Side-chain swaps in a nanobody against mitochondrial thioredoxin

The target was mitochondrial thioredoxin from Archelosauria, a small redox protein. The site lay beside its active-site cysteines and took in several loops, a little of one strand and some helical surface.

Target sequence: MAQRLVLRRFLSISPQKLSVPLVSILSKVSAAPCYPRSLVPLTQITVPASIRTFSTTPVCRATFNIQDGSDFQDRVVNSQKPVVVDFHAQWCGPCKILGPRLEKMVAKQQGKVLMAKVDIDDHTDLAIEYEVSAVPTVLAMKNGDVVDKFVGIKDEDQLEAFLKKLIGA

Starting nanobody (VHH): QVQLVESGGGLVQAGGSLRLSCGASGTTFIIFEMGWYRQASGKQRELVASITSDGKQKYADSVKGRFTISRDNAKNTVYLQMNSLKPEDTAVYYCKAVELGPDGSLFYWGQGTQVTVSS

Here is the predicted structure of the unmutated complex.
Amino acid sequence: MAQRLVLRRFLSISPQKLSVPLVSILSKVSAAPCYPRSLVPLTQITVPASIRTFSTTPVCRATFNIQDGSDFQDRVVNSQKPVVVDFHAQWCGPCKILGPRLEKMVAKQQGKVLMAKVDIDDHTDLAIEYEVSAVPTVLAMKNGDVVDKFVGIKDEDQLEAFLKKLIGA
Amino acid sequence: QVQLVESGGGLVQAGGSLRLSCGASGTTFIIFEMGWYRQASGKQRELVASITSDGKQKYADSVKGRFTISRDNAKNTVYLQMNSLKPEDTAVYYCKAVELGPDGSLFYWGQGTQVTVSS
Repeated sequence: MAQRLVLRRFLSISPQKLSVPLVSILSKVSAAPCYPRSLVPLTQITVPASIRTFSTTPVCRATFNIQDGSDFQDRVVNSQKPVVVDFHAQWCGPCKILGPRLEKMVAKQQGKVLMAKVDIDDHTDLAIEYEVSAVPTVLAMKNGDVVDKFVGIKDEDQLEAFLKKLIGA
Repeated sequence: QVQLVESGGGLVQAGGSLRLSCGASGTTFIIFEMGWYRQASGKQRELVASITSDGKQKYADSVKGRFTISRDNAKNTVYLQMNSLKPEDTAVYYCKAVELGPDGSLFYWGQGTQVTVSS
């Protein structure tokens, strides 16, 4: 189970080779949004010292791919900010249009809303749980609850309205 | 709209074989992909095998060499030949179909069929 603990036993491998070369300021915000992967221990965050500046953290957090169910729980269900959840698939042509468009519109909200991307082929359980039977499907989530939803492609004006409703609600 | 009818599940001894079938009906667009997923008790549903309308196959690593997926495009029917079954193959097996549409894509699930492999 805690494969990390077991691996620790067997691997003392070139650990932290990553984190050592750089001034690891990273750890202070490691519990933070910029580390979407649960597989990265706090000490293995490879953030260049230059990122130490206060610059782009919100951009880094705005859009992320869901890695597993605990990732979804932590970053979407337990989020302190509203989250739009983009259910998509690699074989879905319309998804390739909507995804970048939605990312662009989310970025304009300057960190007031986050975007989680869920590949339905990698996360069939999430698609089932949220009753997603079409792609693209976007859920608006706030405080762990689905508060709005749409299916199919939307233009920028429609997406802006969708996001502002979520943020203002 | 699209309905998936599954058959072929049951109880079998380890080392045995089963063949699952799933037919899709009620389609108005192209069924791009059909496949089989399974869900063991307490676990997430996982891909077992899938096949596209042009014959591209995918298999989970755990079943490669033992399971074979095939498809009859005229009947929109997918088959899963399961050989050398192991107790860890015990699960509910679900059929999935992906229907391509003009503005998006729909996917459908069957009701599932139980496969139980006794040791």

Nothing was measured in the lab: all structures and binding outcomes were computed predictions. Residues were numbered sequentially along each chain, not by an antibody scheme.

At the start, binder F32 in CDR1 and V98 and S105 in CDR3 rested against target W91. Also in CDR3, K96 formed a salt bridge with target D121, while S105 and F107 made backbone hydrogen bonds to target V135 and S133. Framework residues Q44, R45 and W109 covered the target helix bearing T124, D125 and I128. Every swap was made in the binder, and each variant was built on and compared with the best design so far, called the working design.

With F107I in CDR3, the binder was predicted to bind far better. The phenylalanine had lain against target I120, V132, S133 and A134. Isoleucine traded V132 for V135 and kept the backbone hydrogen bond to S133. This largely nonpolar patch seemed to suit a compact aliphatic side chain better than a flat ring. F107I entered the working design.

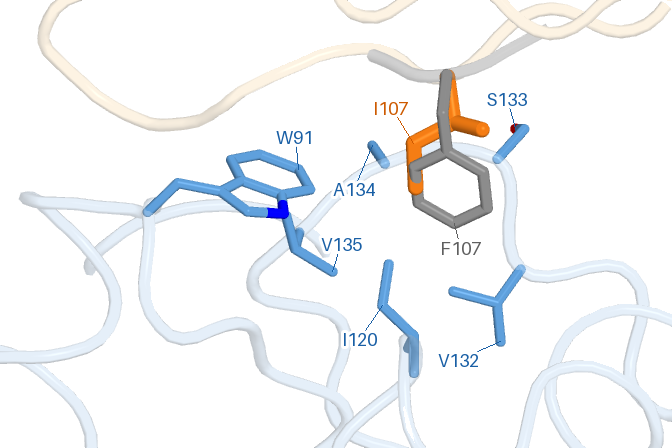
F107I near target I120 and V132 to V135, with the old side chain gray, the new one orange and target residues blue. Only one of the repeated predictions is pictured each time, with dashes for its possible hydrogen bonds; the discussion ignores those that don't recur across predictions.

Together, G101D, S105Y and L106F in CDR3 were expected to leave the binder holding much less tightly. D101 lost the glycine's faint touch on target P94, while Y105 added target C92 and F106 settled against target A134. Elsewhere, binder L100 came off target W91, I107 came off target I120, and D103 lost its backbone hydrogen bond to target I153. The added bulk may have displaced the loop, though no single swap could be blamed. None was kept.

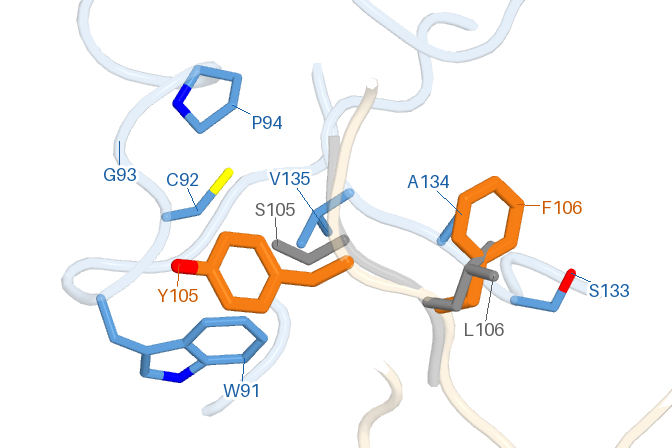
S105Y and L106F beside target W91, C92, P94 and A134.

Next came F32Q in CDR1, and the modelled binder was far looser than the working design. The phenylalanine had leaned on target W91; with glutamine, no reliable pose emerged, so there were no new contacts to read. A polar amide was presumably a poor substitute for a ring against the indole. F32 stayed.

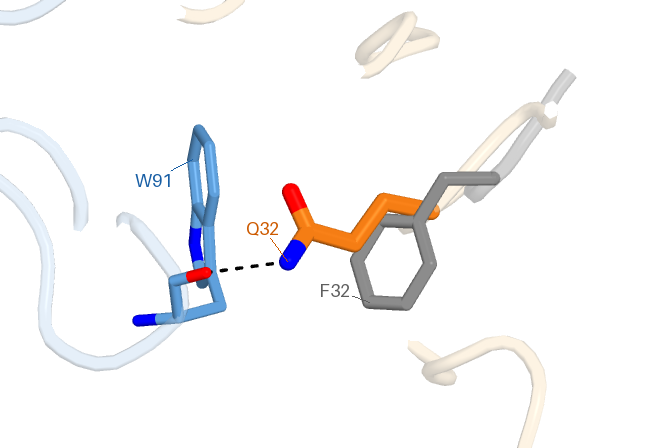
F32Q with target W91.

The D103Y variant, set against the working design, was predicted to be a weaker binder. The aspartate, in CDR3, had made a backbone hydrogen bond to target I153. Tyrosine lost it and only grazed target P94, P136, G152 and I153, so the ring seemed to shift the backbone without finding a surface of its own. The swap was dropped.

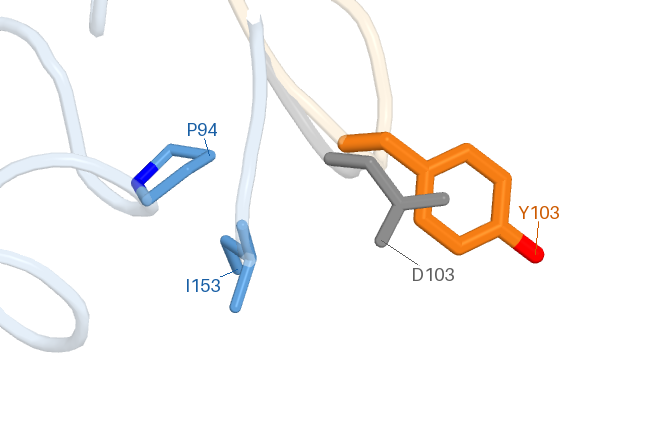
D103Y near target P94 and I153.

With I107L, predicted engagement with the target remained steady. Leucine kept target I120, S133 and the backbone hydrogen bond, and exchanged A134 and V135 for W91. Either aliphatic shape apparently served, which suggested that reaching V135 was not the whole explanation for the predicted gain from F107I. Isoleucine was retained.

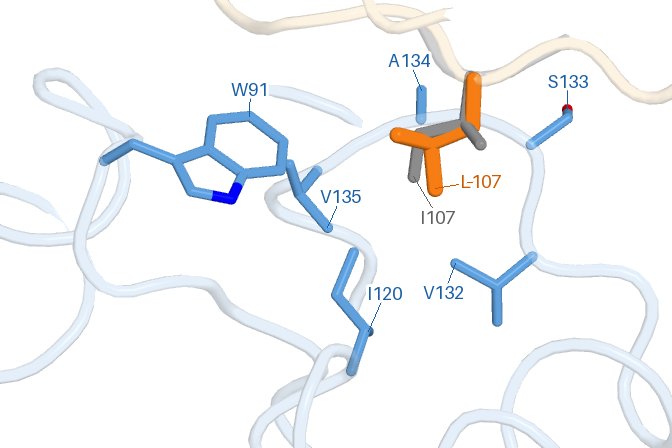
I107L among target W91, I120, S133, A134 and V135.

D103E was computed to destabilize the complex. Glutamate preserved the charge but, like tyrosine, lost the backbone bond to target I153 and merely brushed the surrounding residues. Charge alone was evidently not enough, and the shorter side chain may have fitted this version of the loop better. D103 remained.

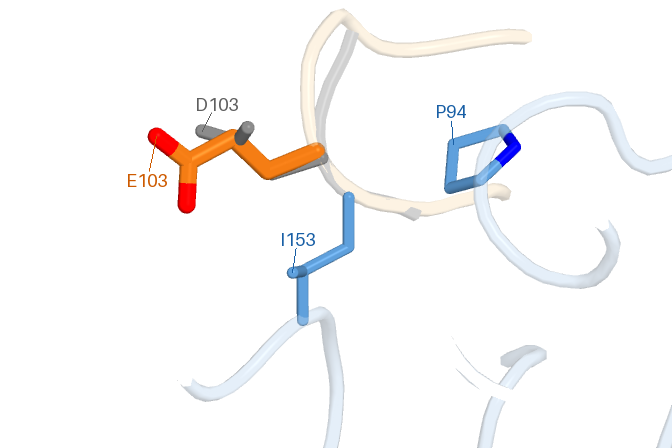
D103E near target P94 and I153.

With G104Y in CDR3, the binder was predicted to bind better. Glycine, lacking a side chain, had only skimmed target P94, V135 and P136. Tyrosine lay against target V151 and G152. A glycine leaves the backbone exposed as a flat surface, and covering G152 and the neighbouring valine with a ring probably supplied the predicted gain. G104Y joined F107I in the working design.

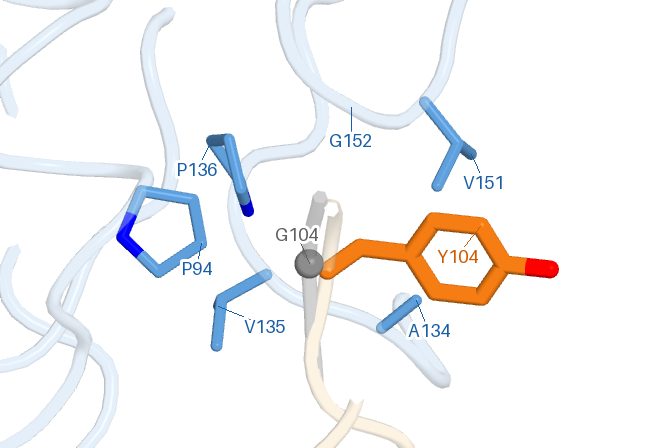
G104Y with target P94, V135, P136, V151 and G152.

S105F was expected to leave the binder gripping less tightly. Phenylalanine kept the serine's contact with target W91 and its backbone bond to V135, and added C92 and P94. But binder L100 lost its hold on W91, as it had in the variant containing S105Y. This single swap suggested that bulk at 105 gained its contacts at a neighbour's expense. It was discarded.

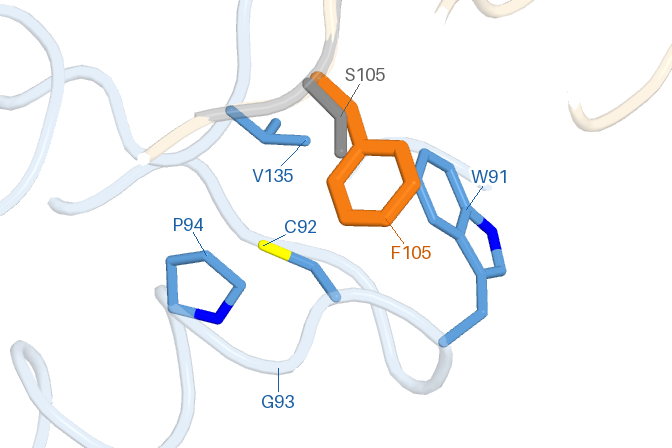
S105F beside target W91, C92, P94 and V135.

V98Y, Y104V and S105W were evaluated together, and gave a far looser predicted binder. Y98 left target W91 for A89 and I120 and hydrogen-bonded to D121. V104 gave up target V151 and G152 for A134. W105 spread over target W91, C92, P94 and V135, and binder L100 again came away from W91, although framework R45 gained target T124. The new contacts apparently could not repay the losses around W91 and V151, but the swaps' shares were inseparable. All were rejected.

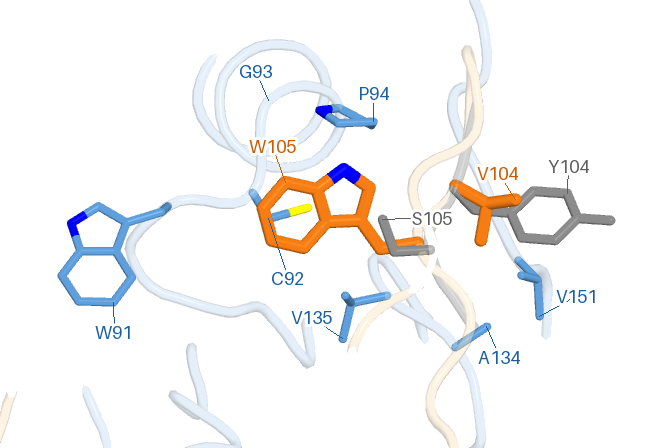
S105W and Y104V with target W91, C92, P94, A134 and V151.

The L106T variant, compared with the working design, was an equivalent binder in the prediction. Leucine and threonine alike made only glancing contact with target S133 and A134, which probably explained why a smaller, more polar side chain made little difference. L106 was left in place.

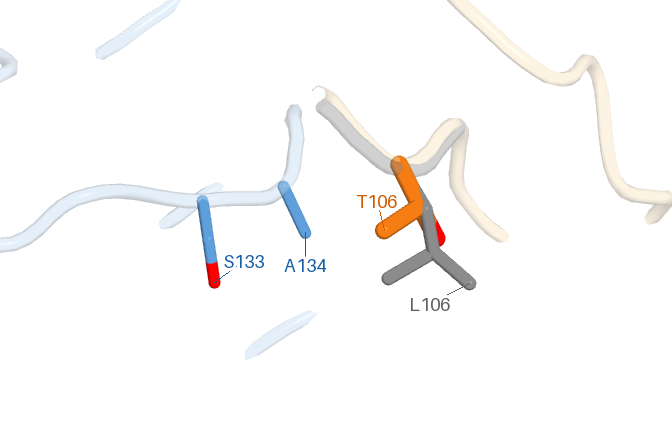
L106T next to target S133 and A134.

With G101H, D103P and Y104F, computed engagement faded sharply. H101 found no lasting contact, and P103 sat as loosely as the aspartate, which in the Y104 design no longer bonded to target I153. F104 held target V151 but not G152. Binder L106 gained target A134, while L100 lost W91, this time with S105 untouched. Removing a flexible glycine and adding a rigid proline may have reshaped the loop, but the missing tyrosine hydroxyl could also have mattered. Nothing was carried forward.

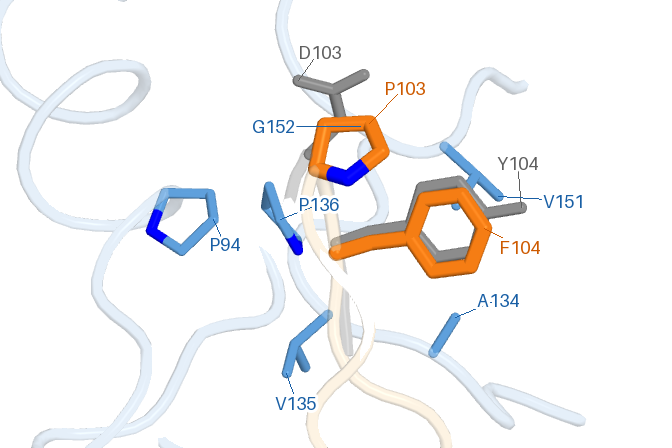
Y104F and D103P near target P94, P136, V151 and G152.

The combination of D103F, Y104M and L106V destabilized the modelled complex. Positions 103 and 106 stayed at the fringe of the interface. The visible change was at 104, where flexible methionine brushed a wide area but lacked the tyrosine's firm seat on target V151 and G152. That was a plausible cause, though not an isolated one. The working design stood.

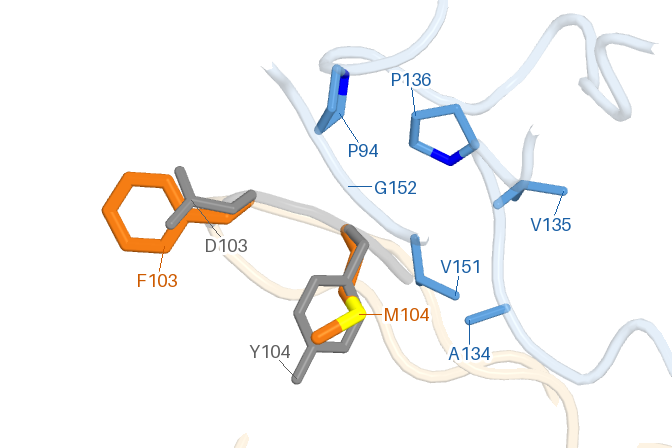
Y104M and D103F near target P94, V135, V151 and G152.

With P102L in CDR3, the binder was predicted to bind about as well as before. Proline had just reached target P94, and leucine added only a faint touch on I153. This position seemed too peripheral for a nonpolar side chain to bury much surface. Proline was kept.

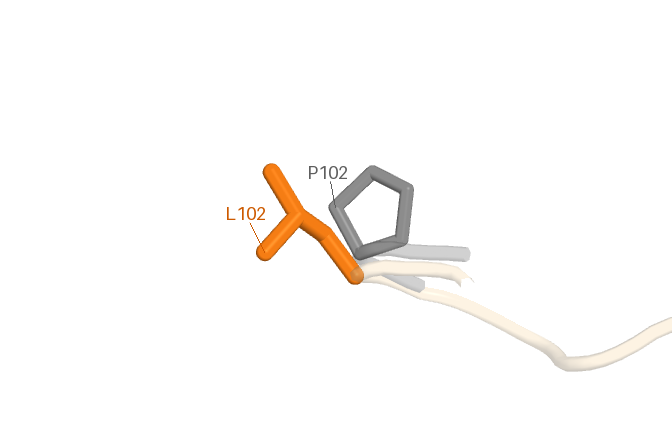
P102L, with no target residue close enough to be drawn.

Y104W, S105E and L106F together left the modelled binder attached much less tightly. W104 still covered target V151 and G152 and added A134, while F106 remained marginal. E105 kept its backbone bond but brought a charge against target W91, C92, P94 and V135, a mostly nonpolar setting. The pose shifted, and binder L100 lost W91, as with every enlargement at 105. That made E105 a suspect without clearing the others. The set was dropped.

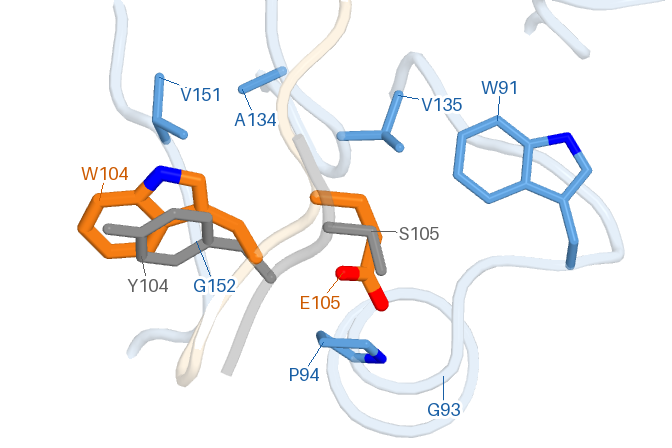
S105E and Y104W with target W91, P94, V135, V151 and G152.

I107L was then evaluated with Y104 present, and the binder was predicted to be about as tight as the working design. Leucine again exchanged target A134 for W91 while keeping I120, S133 and the backbone bond. The two isomers looked interchangeable in this setting too, and I107 stayed.

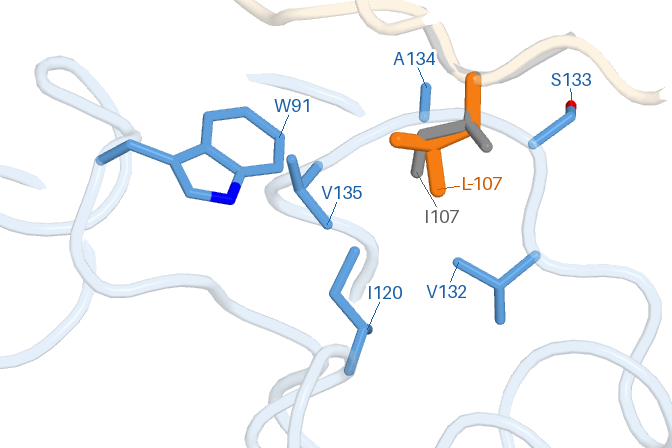
I107L with target W91, I120, S133 and A134.

The variant with F32W, T52R and D103Y, set against the working design, was a stronger predicted binder. W32 rested on target W91 as phenylalanine had, but with a broader ring system. In CDR2, R52 just reached W91, where threonine had made no consistent contact. Y103 grazed the same target residues as the aspartate, and there was now no bond to I153 for it to lose. Fuller coverage of W91 was a reasonable guess, but the contacts changed little and no swap could be credited alone. All three entered the working design.

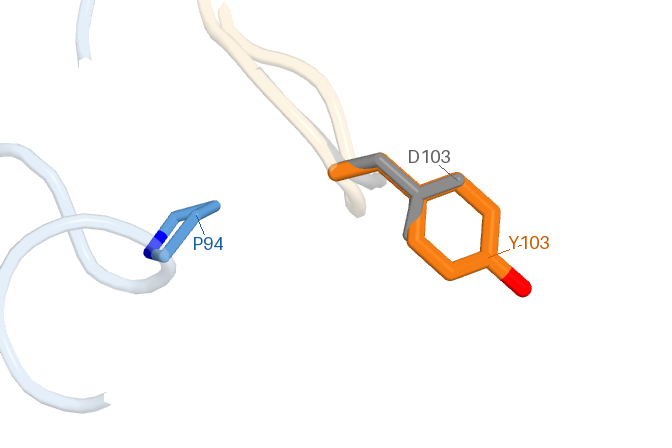
D103Y near target P94.

With Y103S, engagement was expected to hold steady. Serine restored the backbone hydrogen bond to target I153, where tyrosine had made only light contacts. Thus neither that bond nor the ring seemed decisive in this design, and the earlier predicted losses at 103 may have depended on the surrounding loop. Y103 was retained.

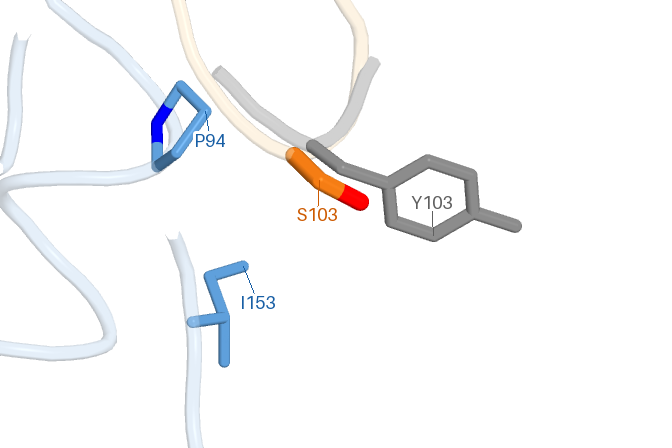
Y103S near target P94 and I153, with the old binder laid onto the new pose.

S105A left the computed stability of the complex essentially unchanged. Alanine preserved both the contact with target W91 and the backbone bond to V135. The serine hydroxyl therefore appeared dispensable, and small size seemed to be what counted. S105 remained.

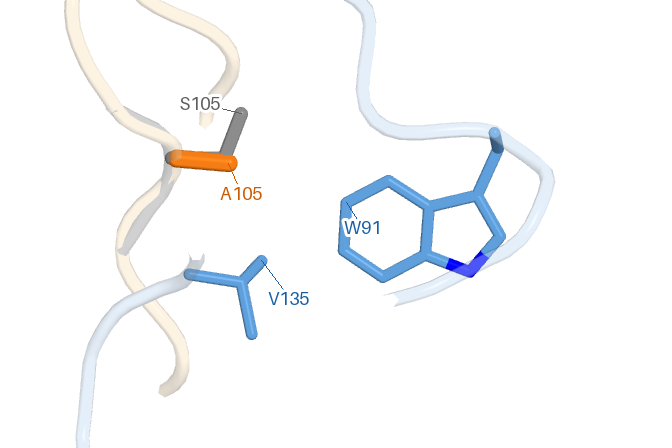
S105A with target W91 and V135.

The best design overall carried F32W, T52R, D103Y, G104Y and F107I. It was predicted to bind far better than the starting nanobody, and its interface was modelled with confidence.

Final sequence: QVQLVESGGGLVQAGGSLRLSCGASGTTFIIWEMGWYRQASGKQRELVASIRSDGKQKYADSVKGRFTISRDNAKNTVYLQMNSLKPEDTAVYYCKAVELGPYYSLIYWGQGTQVTVSS

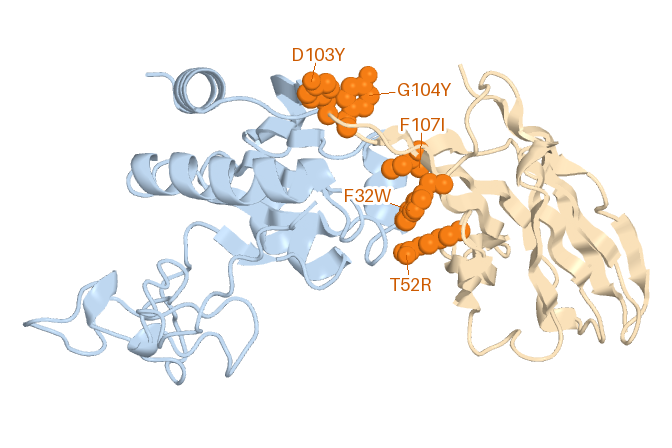
The whole final complex, with the target pale blue, the binder pale orange and side chains that differ from the start as orange spheres.

Overall, the predictions favored a binder that surrounded target W91 with nonpolar side chains: an aromatic at 32, supported by V98 and L100, and a small serine or alanine at 105. They favored isoleucine or leucine over phenylalanine at 107, against target I120 and S133, and tyrosine at 104, across target V151 and G152. Backbone hydrogen bonds from 105 and 107 to target V135 and S133 held CDR3 in place. The K96 salt bridge to target D121 and the framework contacts of Y37, Q44, R45 and W109 with target T124, D125 and I128 completed the interface, though those binder positions were never varied.

Binder positions 102 and 106 tolerated the single swaps tried, and the preference at 103 depended on context. The predictions argued against glutamine at 32, large side chains at 105 and any change that pulled L100 off target W91. Replacing G101 or Y104 also looked risky, although those swaps were only seen in combinations.